Interviewer: The target is an HTH merR-type domain-containing protein from Actinomycetes: MLIGEFAHRTGVSARALRHYEDQGLLEPVRDTNGYRHYDASDVTVVDQIQAMISAGLGTNMIRRYLDCARTGVHGTSLELCPDLRSELDRIAARLTRQQAAVAATRQRLAELTGTQLVTDERADTLG

The starting binder is a nanobody: EVQLVESGGGLVQAGGSLRLFCAASGFISANRTSAWLRQAPGKRREWVALIYESGNTYYADSVKDRFTISRDNAKNTVSLQMNSLKPEDTAIYFCARKYRGGRLLWGQGTQVTVSS

The two are predicted to dock like this:
């Protein structure tokens, strides 16, 4: 499919798709007129790129993931990139700490305003 | 590392035919989008033909009705049948195939020379 239809299907702009090409993340085949041709299977690649950008990964890490991740009947494997697995685990740990910090901030705000926030199974506000 | 290797190039007289082949040194899904491109001396690389995952084909106007792209899924090869060759078809011909992670693999090219 051409870039216009592909942008519509993926929900990203044509400008973003050209940027992904320039960064070596997604390389379409070009026709005689220079138009970009994408496959339906490239939709998954765009989803992965967007998820990794949202998680704060740089272009080099995204490229390494796209090159070495293997999806089989049992899910996605990173056996070919153990160092990448370690980097992703560190990012996940950082995000977990950020989530906890946000939760603590919400509890402090609720205490300042006299508002009870719903929390985990304890459902108290001693935060 | 998977590599693409083109073959079947050579010297041919105008009006003649050649068939190019593109083989992979390792595993690539046989139905991935593939293309042939060419570059004549002093000119930019131009796209010649494409075959989609669906099997649909698309051609440059300059080669339409003379060239046919096809693939053999059992042999995991892509080919270009070139009929009614003209001196203007003289170029290095490159195979490109979609690869894992949305990347393109490129061959090193094969020379086609059409003499009048």
């Amino acid at each position: 499919m051409l870039i216009g239809e592909f942008a519509h299907r993926t929900g990203v702009s044509a400008r973003a798709l050209r940027h992904y090409e320039d960064q070596g993340l997604l390389e379409p085949v070009r026709d005689t007129n220079g138009y970009r041709h994408y496959d339906a299977s490239d939709v998954t690649v765009v989803d992965q790129i967007q998820a990794m950008i949202s998680a704060g990964l740089g272009t080099n890490m995204i490229r390494r993931y796209l090159d070495c991740a293997r999806t089989g009947v049992h899910g996605t494997s990173l056996e070919l990139c153990p160092d990448l697995r370690s980097e992703l685990d560190r990012i996940a740990a950082r995000l977990t700490r950020q989530q906890a910090a946000v939760a603590a901030t919400r509890q402090r705000l609720a205490e300042l305003t006299g508002t009870q926030l719903v929390t985990d199974e304890r459902a108290d506000t001693l935060g | 590392e998977v590599q693409l290797v083109e073959s079947g190039g050579g010297l041919v007289q105008a009006g003649g035919s050649l068939r190019l082949f593109c083989a992979a040194s390792g595993f690539i899904s046989a139905n991935r989008t593939s293309a042939w491109l060419r570059q004549a001396p002093g000119k930019r690389r131009e796209w010649v033909a494409l075959i989609y995952e669906s099997g649909n084909t698309y051609y440059a106007d300059s080669v339409k009705d003379r060239f046919t792209i096809s693939r053999d899924n059992a042999k995991n090869t892509v080919s270009l049948q070139m009929n009614s060759l003209k001196p203007e078809d003289t170029a290095i011909y490159f195979c490109a195939r979609k690869y894992r992670g949305g990347r393109l693999l490129w061959g090193q090219g094969t020379q086609v020379t059409v003499s009048s």

Where does it sit?

Designer: Against the target's Glu27 loop, the strands bearing Val29 and His37, and an acidic patch at Asp39 and Asp42, with CDR3 reaching toward Asp67. All structures and binding changes here are computed predictions, not measurements. Numbering is sequential along each chain. Substituted residues are the binder's, and their contacts are the target's.

Interviewer: What happens with Glu53→His, Gly101→Ile and Leu104→Trp?

Designer: Glu53 hydrogen-bonds to Ser41, Gly101 grazes Leu25, Val45 and Leu66, and Leu104 rests against Glu27 and Val29. The mutant scores far below the start, with no reliable placement. Two bulkier residues may crowd CDR3.

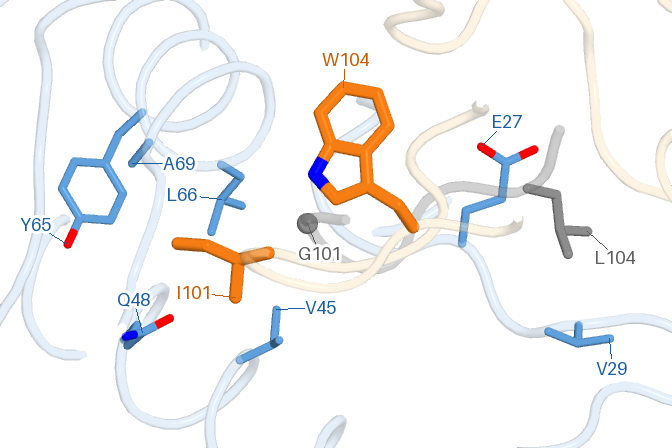
Gly101→Ile and Leu104→Trp near target Glu27, Val29 and Leu66, with old side chains gray, new ones orange and target residues blue. In every panel, a dashed line is a polar contact in that particular model; a bond that most other predictions lack is treated as absent in the text.

Interviewer: And Thr33→Arg, Tyr52→Asn and Lys98→Tyr?

Designer: Thr33 hydrogen-bonds to Asp39 and Tyr52 to His37, while Lys98 forms a salt bridge with Asp42. This scores far below the start too. Its position is uncertain, possibly because all three polar links are disturbed.

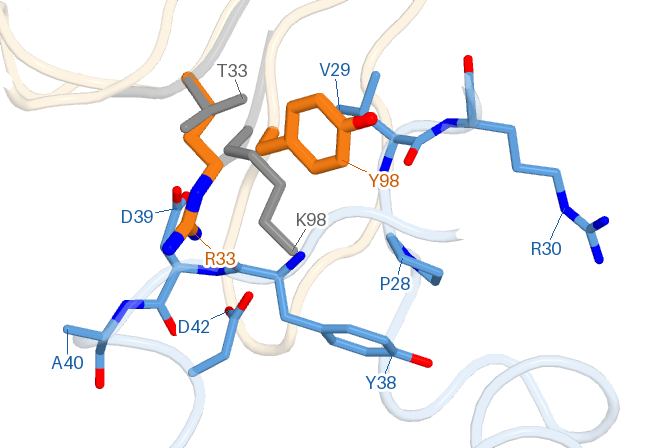
Lys98→Tyr and Thr33→Arg, overlaid on the earlier pose, near target Asp39 and Asp42.

Interviewer: What about Glu53→Tyr, Tyr58→Lys, Arg103→Asn and Leu104→His?

Designer: Glu53 touches Asp39, Tyr58 meets His37, Arg103 pairs with Asp67, and Leu104 covers Val29. The result falls far below the start, without a dependable pose. Losing a charge pair and a hydrophobic contact could contribute.

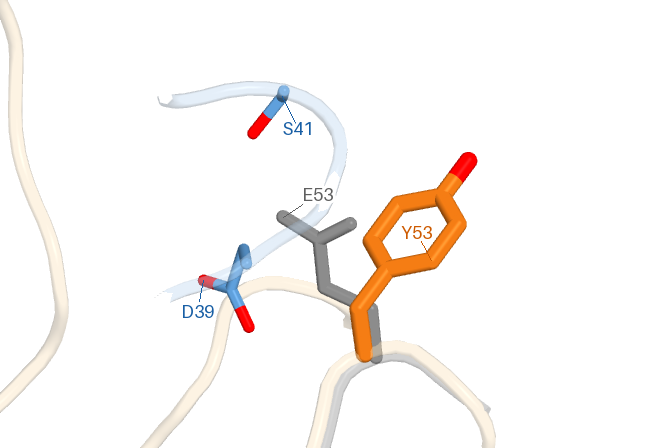
Glu53→Tyr, overlaid on the earlier pose, beside target Asp39 and Ser41.

Interviewer: Thr33→Ile alone?

Designer: That removes the CDR1 hydroxyl bonded to Asp39. It scores above the start and becomes the best design so far. Ile33 lies against Val29, His37 and Asp39, with a backbone hydrogen bond to Asp39. The binder's neighboring Arg32 gains salt bridges to Asp39 and Asp42, so both packing and charge pairing probably help.

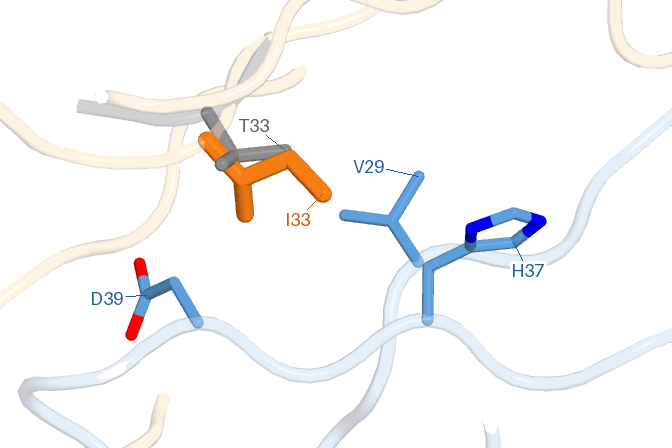
Thr33→Ile among target Val29, His37 and Asp39.

Interviewer: From there, Arg32→Tyr?

Designer: Arg32 holds those two bridges and touches Ser41. The mutant scores far below the best design so far. Tyrosine keeps only the Ser41 contact, suggesting that the acidic patch needs a positive partner.

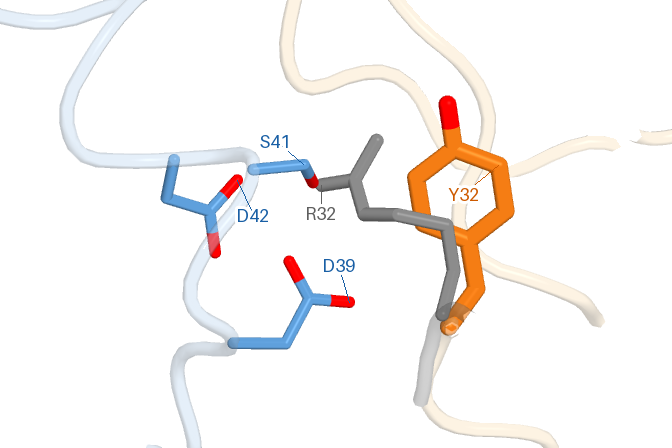
Arg32→Tyr beside target Asp39, Ser41 and Asp42.

Interviewer: How about Ile33→Lys, Tyr99→Trp, Arg100→Lys and Gly101→Thr?

Designer: Ile33 sits against Val29 and His37, Arg100 meets Arg70, and the other two only brush the target. Together the changes score far below the Ile33 design. No convincing pose emerges, so contacts cannot identify the cause.

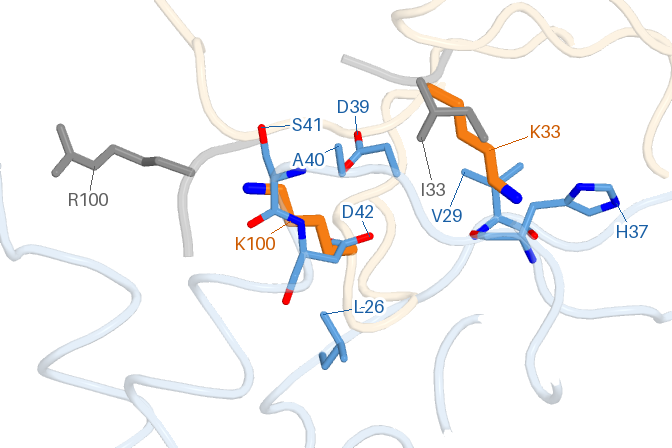
Arg100→Lys and Ile33→Lys, overlaid on the earlier pose, with target Val29, His37 and Asp39.

Interviewer: Tyr52→Ser, Lys98→Arg and Gly101→Thr?

Designer: Tyr52 hydrogen-bonds to Met1 and His37, Lys98 links Glu27 and Asp42, and Gly101 makes little contact. This mutant lands far below the best design so far and cannot be placed reliably. Keeping the charge at 98 is not enough in this combination.

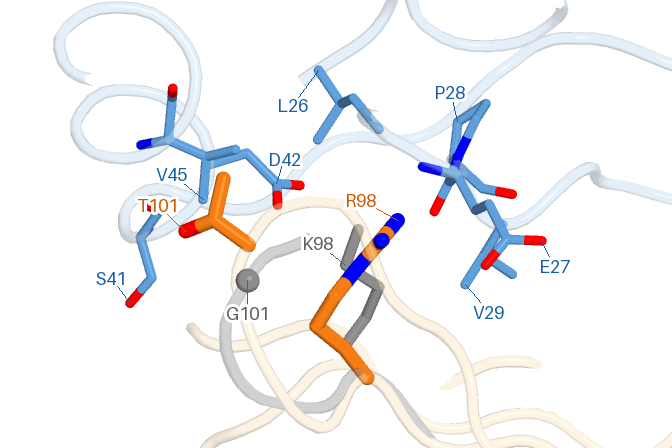
Lys98→Arg and Gly101→Thr, overlaid on the earlier pose, near target Glu27, Asp42 and Val45.

Interviewer: And Lys98→Asn by itself?

Designer: This CDR3 lysine bonds to the Glu27 backbone, leans on Val29 and pairs with Asp42. Replacing it scores far below keeping it, and leaves no trustworthy pose. Short, neutral asparagine probably cannot connect those partners.

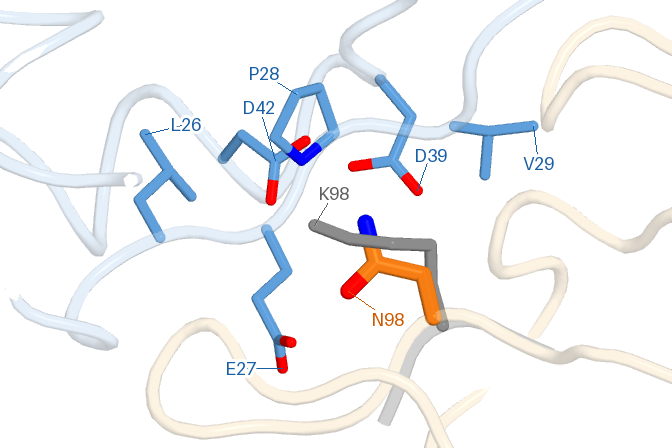
Lys98→Asn, overlaid on the earlier pose, near target Glu27, Val29 and Asp42.

Interviewer: What of Glu53→Asp, Tyr58→His and Gly102→Ser?

Designer: Glu53 touches Asp39 and bonds to the Ala40 backbone, Tyr58 meets His37, and Gly102 bonds backbone to backbone with Glu27. The mutant scores above the best design so far, and all three carry forward. Asp53 keeps both contacts, while His58 only skims His37. Ser102 adds packing against Leu26 and Val45, plus hydrogen bonds to Asp42 and the Glu27 backbone. Those additions may explain the gain, though no substitution is isolated.

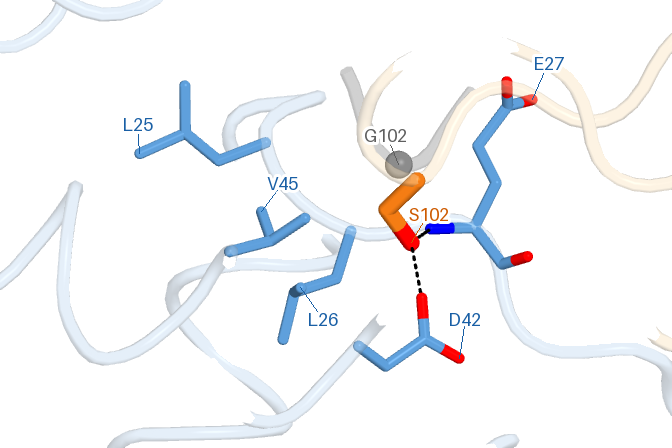
Gly102→Ser among target Leu26, Glu27, Asp42 and Val45.

Interviewer: Then Ile33→Thr, Tyr52→Asp, Tyr99→His and Gly101→Ala?

Designer: Ile33 contacts Val29, His37 and Asp39, and Tyr52 contacts Met1 and His37. Tyr99 has no steady partner, and Gly101 grazes Asp42 and Val45. This scores above its parent, becoming the best design so far.

The restored Thr33 touches Val29 and bonds to Asp39 through side chain and backbone. Asp52 hardly reaches His37, His99 stays free, and Ala101 meets Leu66. The binder's Trp47 and Leu50 settle against Val29, although Ser102 loses its Asp42 bond. Closer hydrophobic packing may outweigh the losses, but the credit belongs to the set.

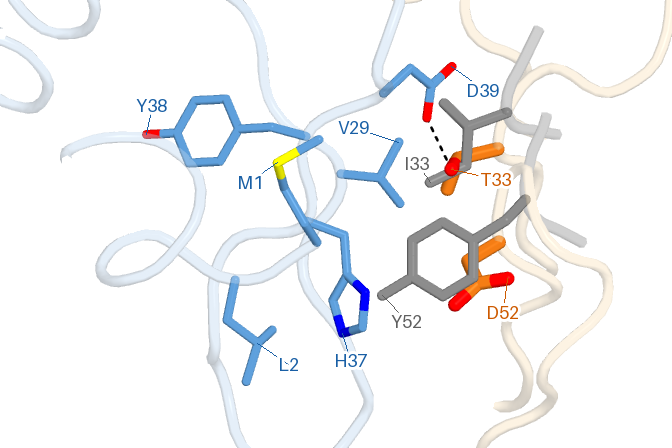
Ile33→Thr and Tyr52→Asp near target Met1, Val29, His37 and Asp39.

Interviewer: What does Asp53→Ile do?

Designer: Asp53, in CDR2, bonds to the Ala40 backbone but lies near the like-charged Asp39. The substitution scores far below the best design so far. Isoleucine scarcely contacts Asp39, and the binder's Arg32 loses both salt bridges. An acid at 53 may help position that arginine, outweighing any repulsion.

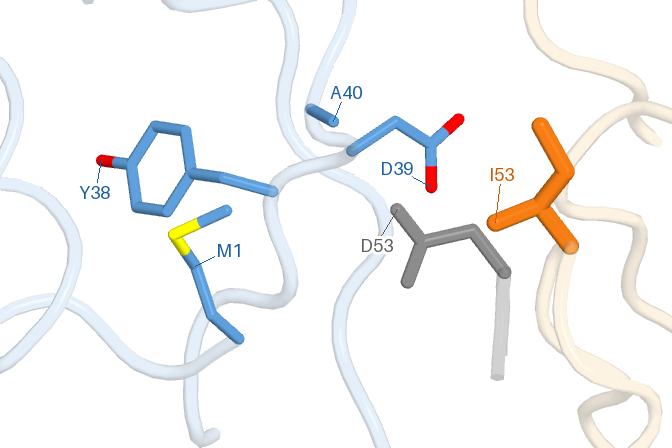
Asp53→Ile beside target Asp39 and Ala40.

Interviewer: And Ser102→Thr?

Designer: Ser102 nestles against Leu26 and Val45 and bonds to Glu27. Threonine scores below serine. It keeps the packing and backbone pairing and touches Asp42, but its hydroxyl switches from the Glu27 backbone to that of Leu25. The added methyl may force a poorer orientation.

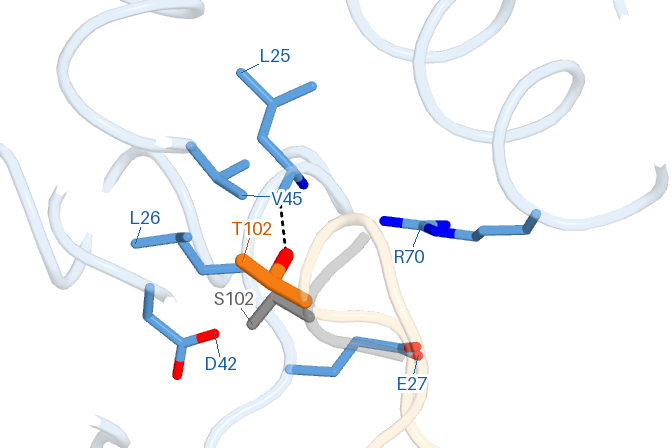
Ser102→Thr among target Leu25, Leu26, Glu27 and Val45.

Interviewer: Arg32→Gln, Asp53→Ala and Ser102→Ala?

Designer: The originals engage the acidic patch, Ala40 and Glu27, respectively. The trio scores far below the best design so far. Gln32 and Ala53 only graze Asp39, while Ala102 retains its packing but lacks the hydroxyl bond. The lost salt bridges probably matter, as with Arg32→Tyr.

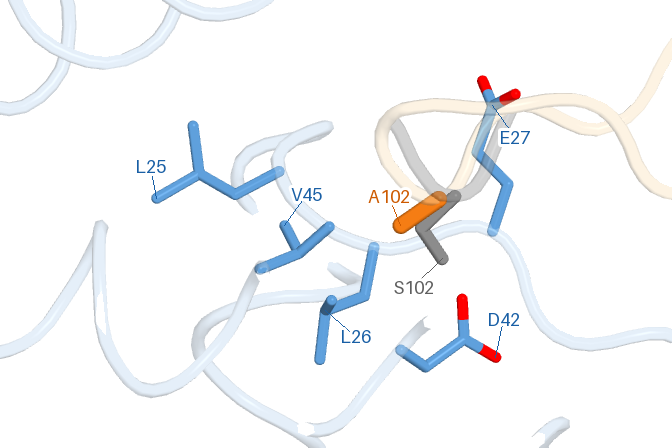
Ser102→Ala near target Leu26, Glu27 and Val45.

Interviewer: How does Arg100→Met fare?

Designer: Arg100 bonds to the backbones of Leu66, Asp67 and Ala69, close to the positive Arg70. Methionine scores about level, so arginine stays. Met100 lies against Arg70 and Gly75, and the binder's His99 also meets Arg70. New packing and less repulsion may offset the lost bonds.

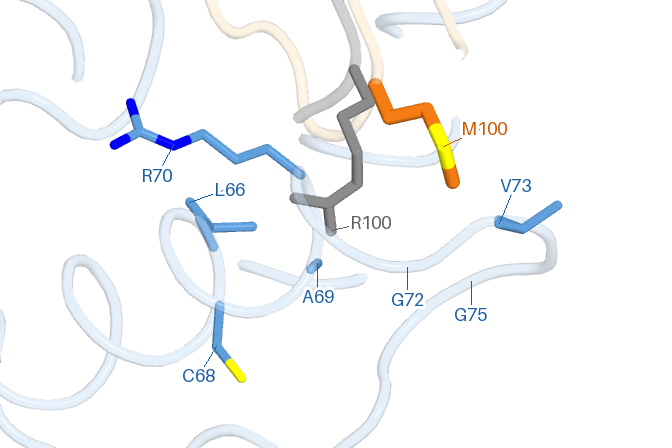
Arg100→Met near target Leu66, Ala69, Arg70 and Gly75.

Interviewer: Arg32→Gln, Leu50→Gln, Arg100→His and Ser102→Tyr?

Designer: Arg32 bridges the acids, Leu50 covers Val29, Asp31 and His37, Arg100 bonds to the backbone around Asp67, and Ser102 adjoins Leu26. This comes out far below the best design so far, with no settled pose. Lost charge and crowding at 102 are plausible causes.

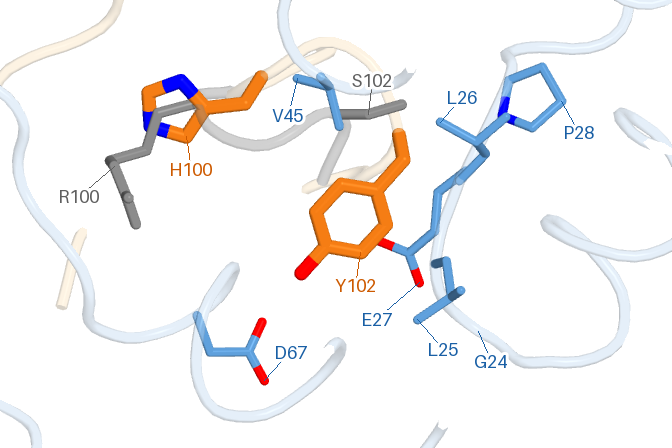
Ser102→Tyr and Arg100→His, overlaid on the earlier pose, near target Leu26, Val45 and Asp67.

Interviewer: What about Leu50→Tyr, His58→Tyr, Tyr59→Ser and Arg100→Tyr?

Designer: Leu50 and His58 both touch Asp31 and His37, Tyr59's backbone bonds to Thr32, and Arg100 reaches Leu66, Asp67 and Ala69. The mutant scores far below its parent. Its placement is too uncertain for contacts to explain why.

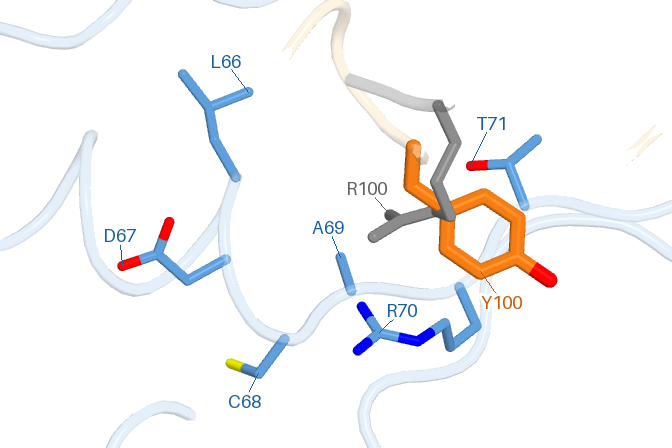
Arg100→Tyr near target Leu66, Asp67 and Arg70.

Interviewer: And Leu50→His?

Designer: Leu50 spans Val29, Asp31 and His37 on the strands. Histidine scores below it, retaining only Val29 and His37. Nearby, the binder's Trp47 loses Val29, His58 loses His37, and Tyr59 loses its Thr32 bond. A polar ring seems to unsettle this face.

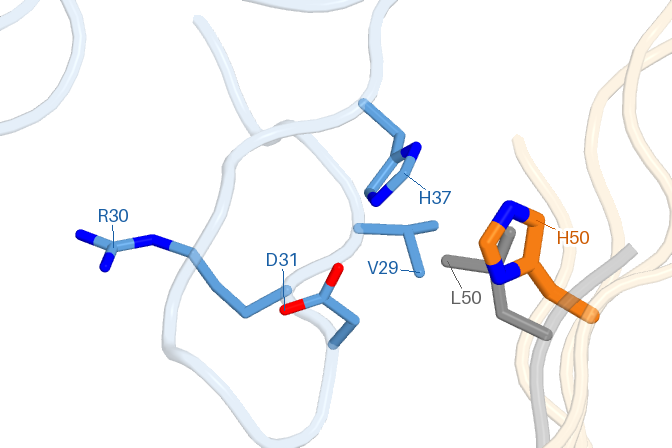
Leu50→His beside target Val29, Asp31 and His37.

Interviewer: Which design is best overall?

Designer: The one carrying Tyr52→Asp, Glu53→Asp, Tyr58→His, Tyr99→His, Gly101→Ala and Gly102→Ser, with Thr33 restored. It scores far above the start, with moderate confidence in its predicted interface.

Its sequence is: EVQLVESGGGLVQAGGSLRLFCAASGFISANRTSAWLRQAPGKRREWVALIDDSGNTHYADSVKDRFTISRDNAKNTVSLQMNSLKPEDTAIYFCARKHRASRLLWGQGTQVTVSS

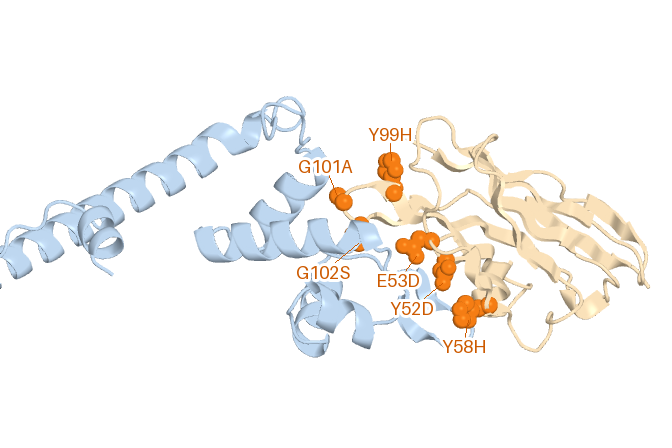
The final complex, with the target pale blue, the binder pale orange and side chains that differ from the start as orange spheres.

Interviewer: So what does this target want from a binder?

Designer: The predictions favor positive side chains facing its acidic patch: Arg32 for Asp39 and Asp42, and Lys98 for Asp42, with an acid at 53 bonding to Ala40. They favor hydrophobic cover for Val29 from Trp47, Leu50 and Leu104, with threonine or isoleucine at 33. In CDR3, small Ser102 suits the Glu27 backbone, while Ala101 meets Leu66 and Arg103 pairs with Asp67, though those last two are never changed alone. Position 100 accepts arginine or methionine. The predictions argue against neutralizing 32, 53 or 98, enlarging 102, or putting a polar residue at 50.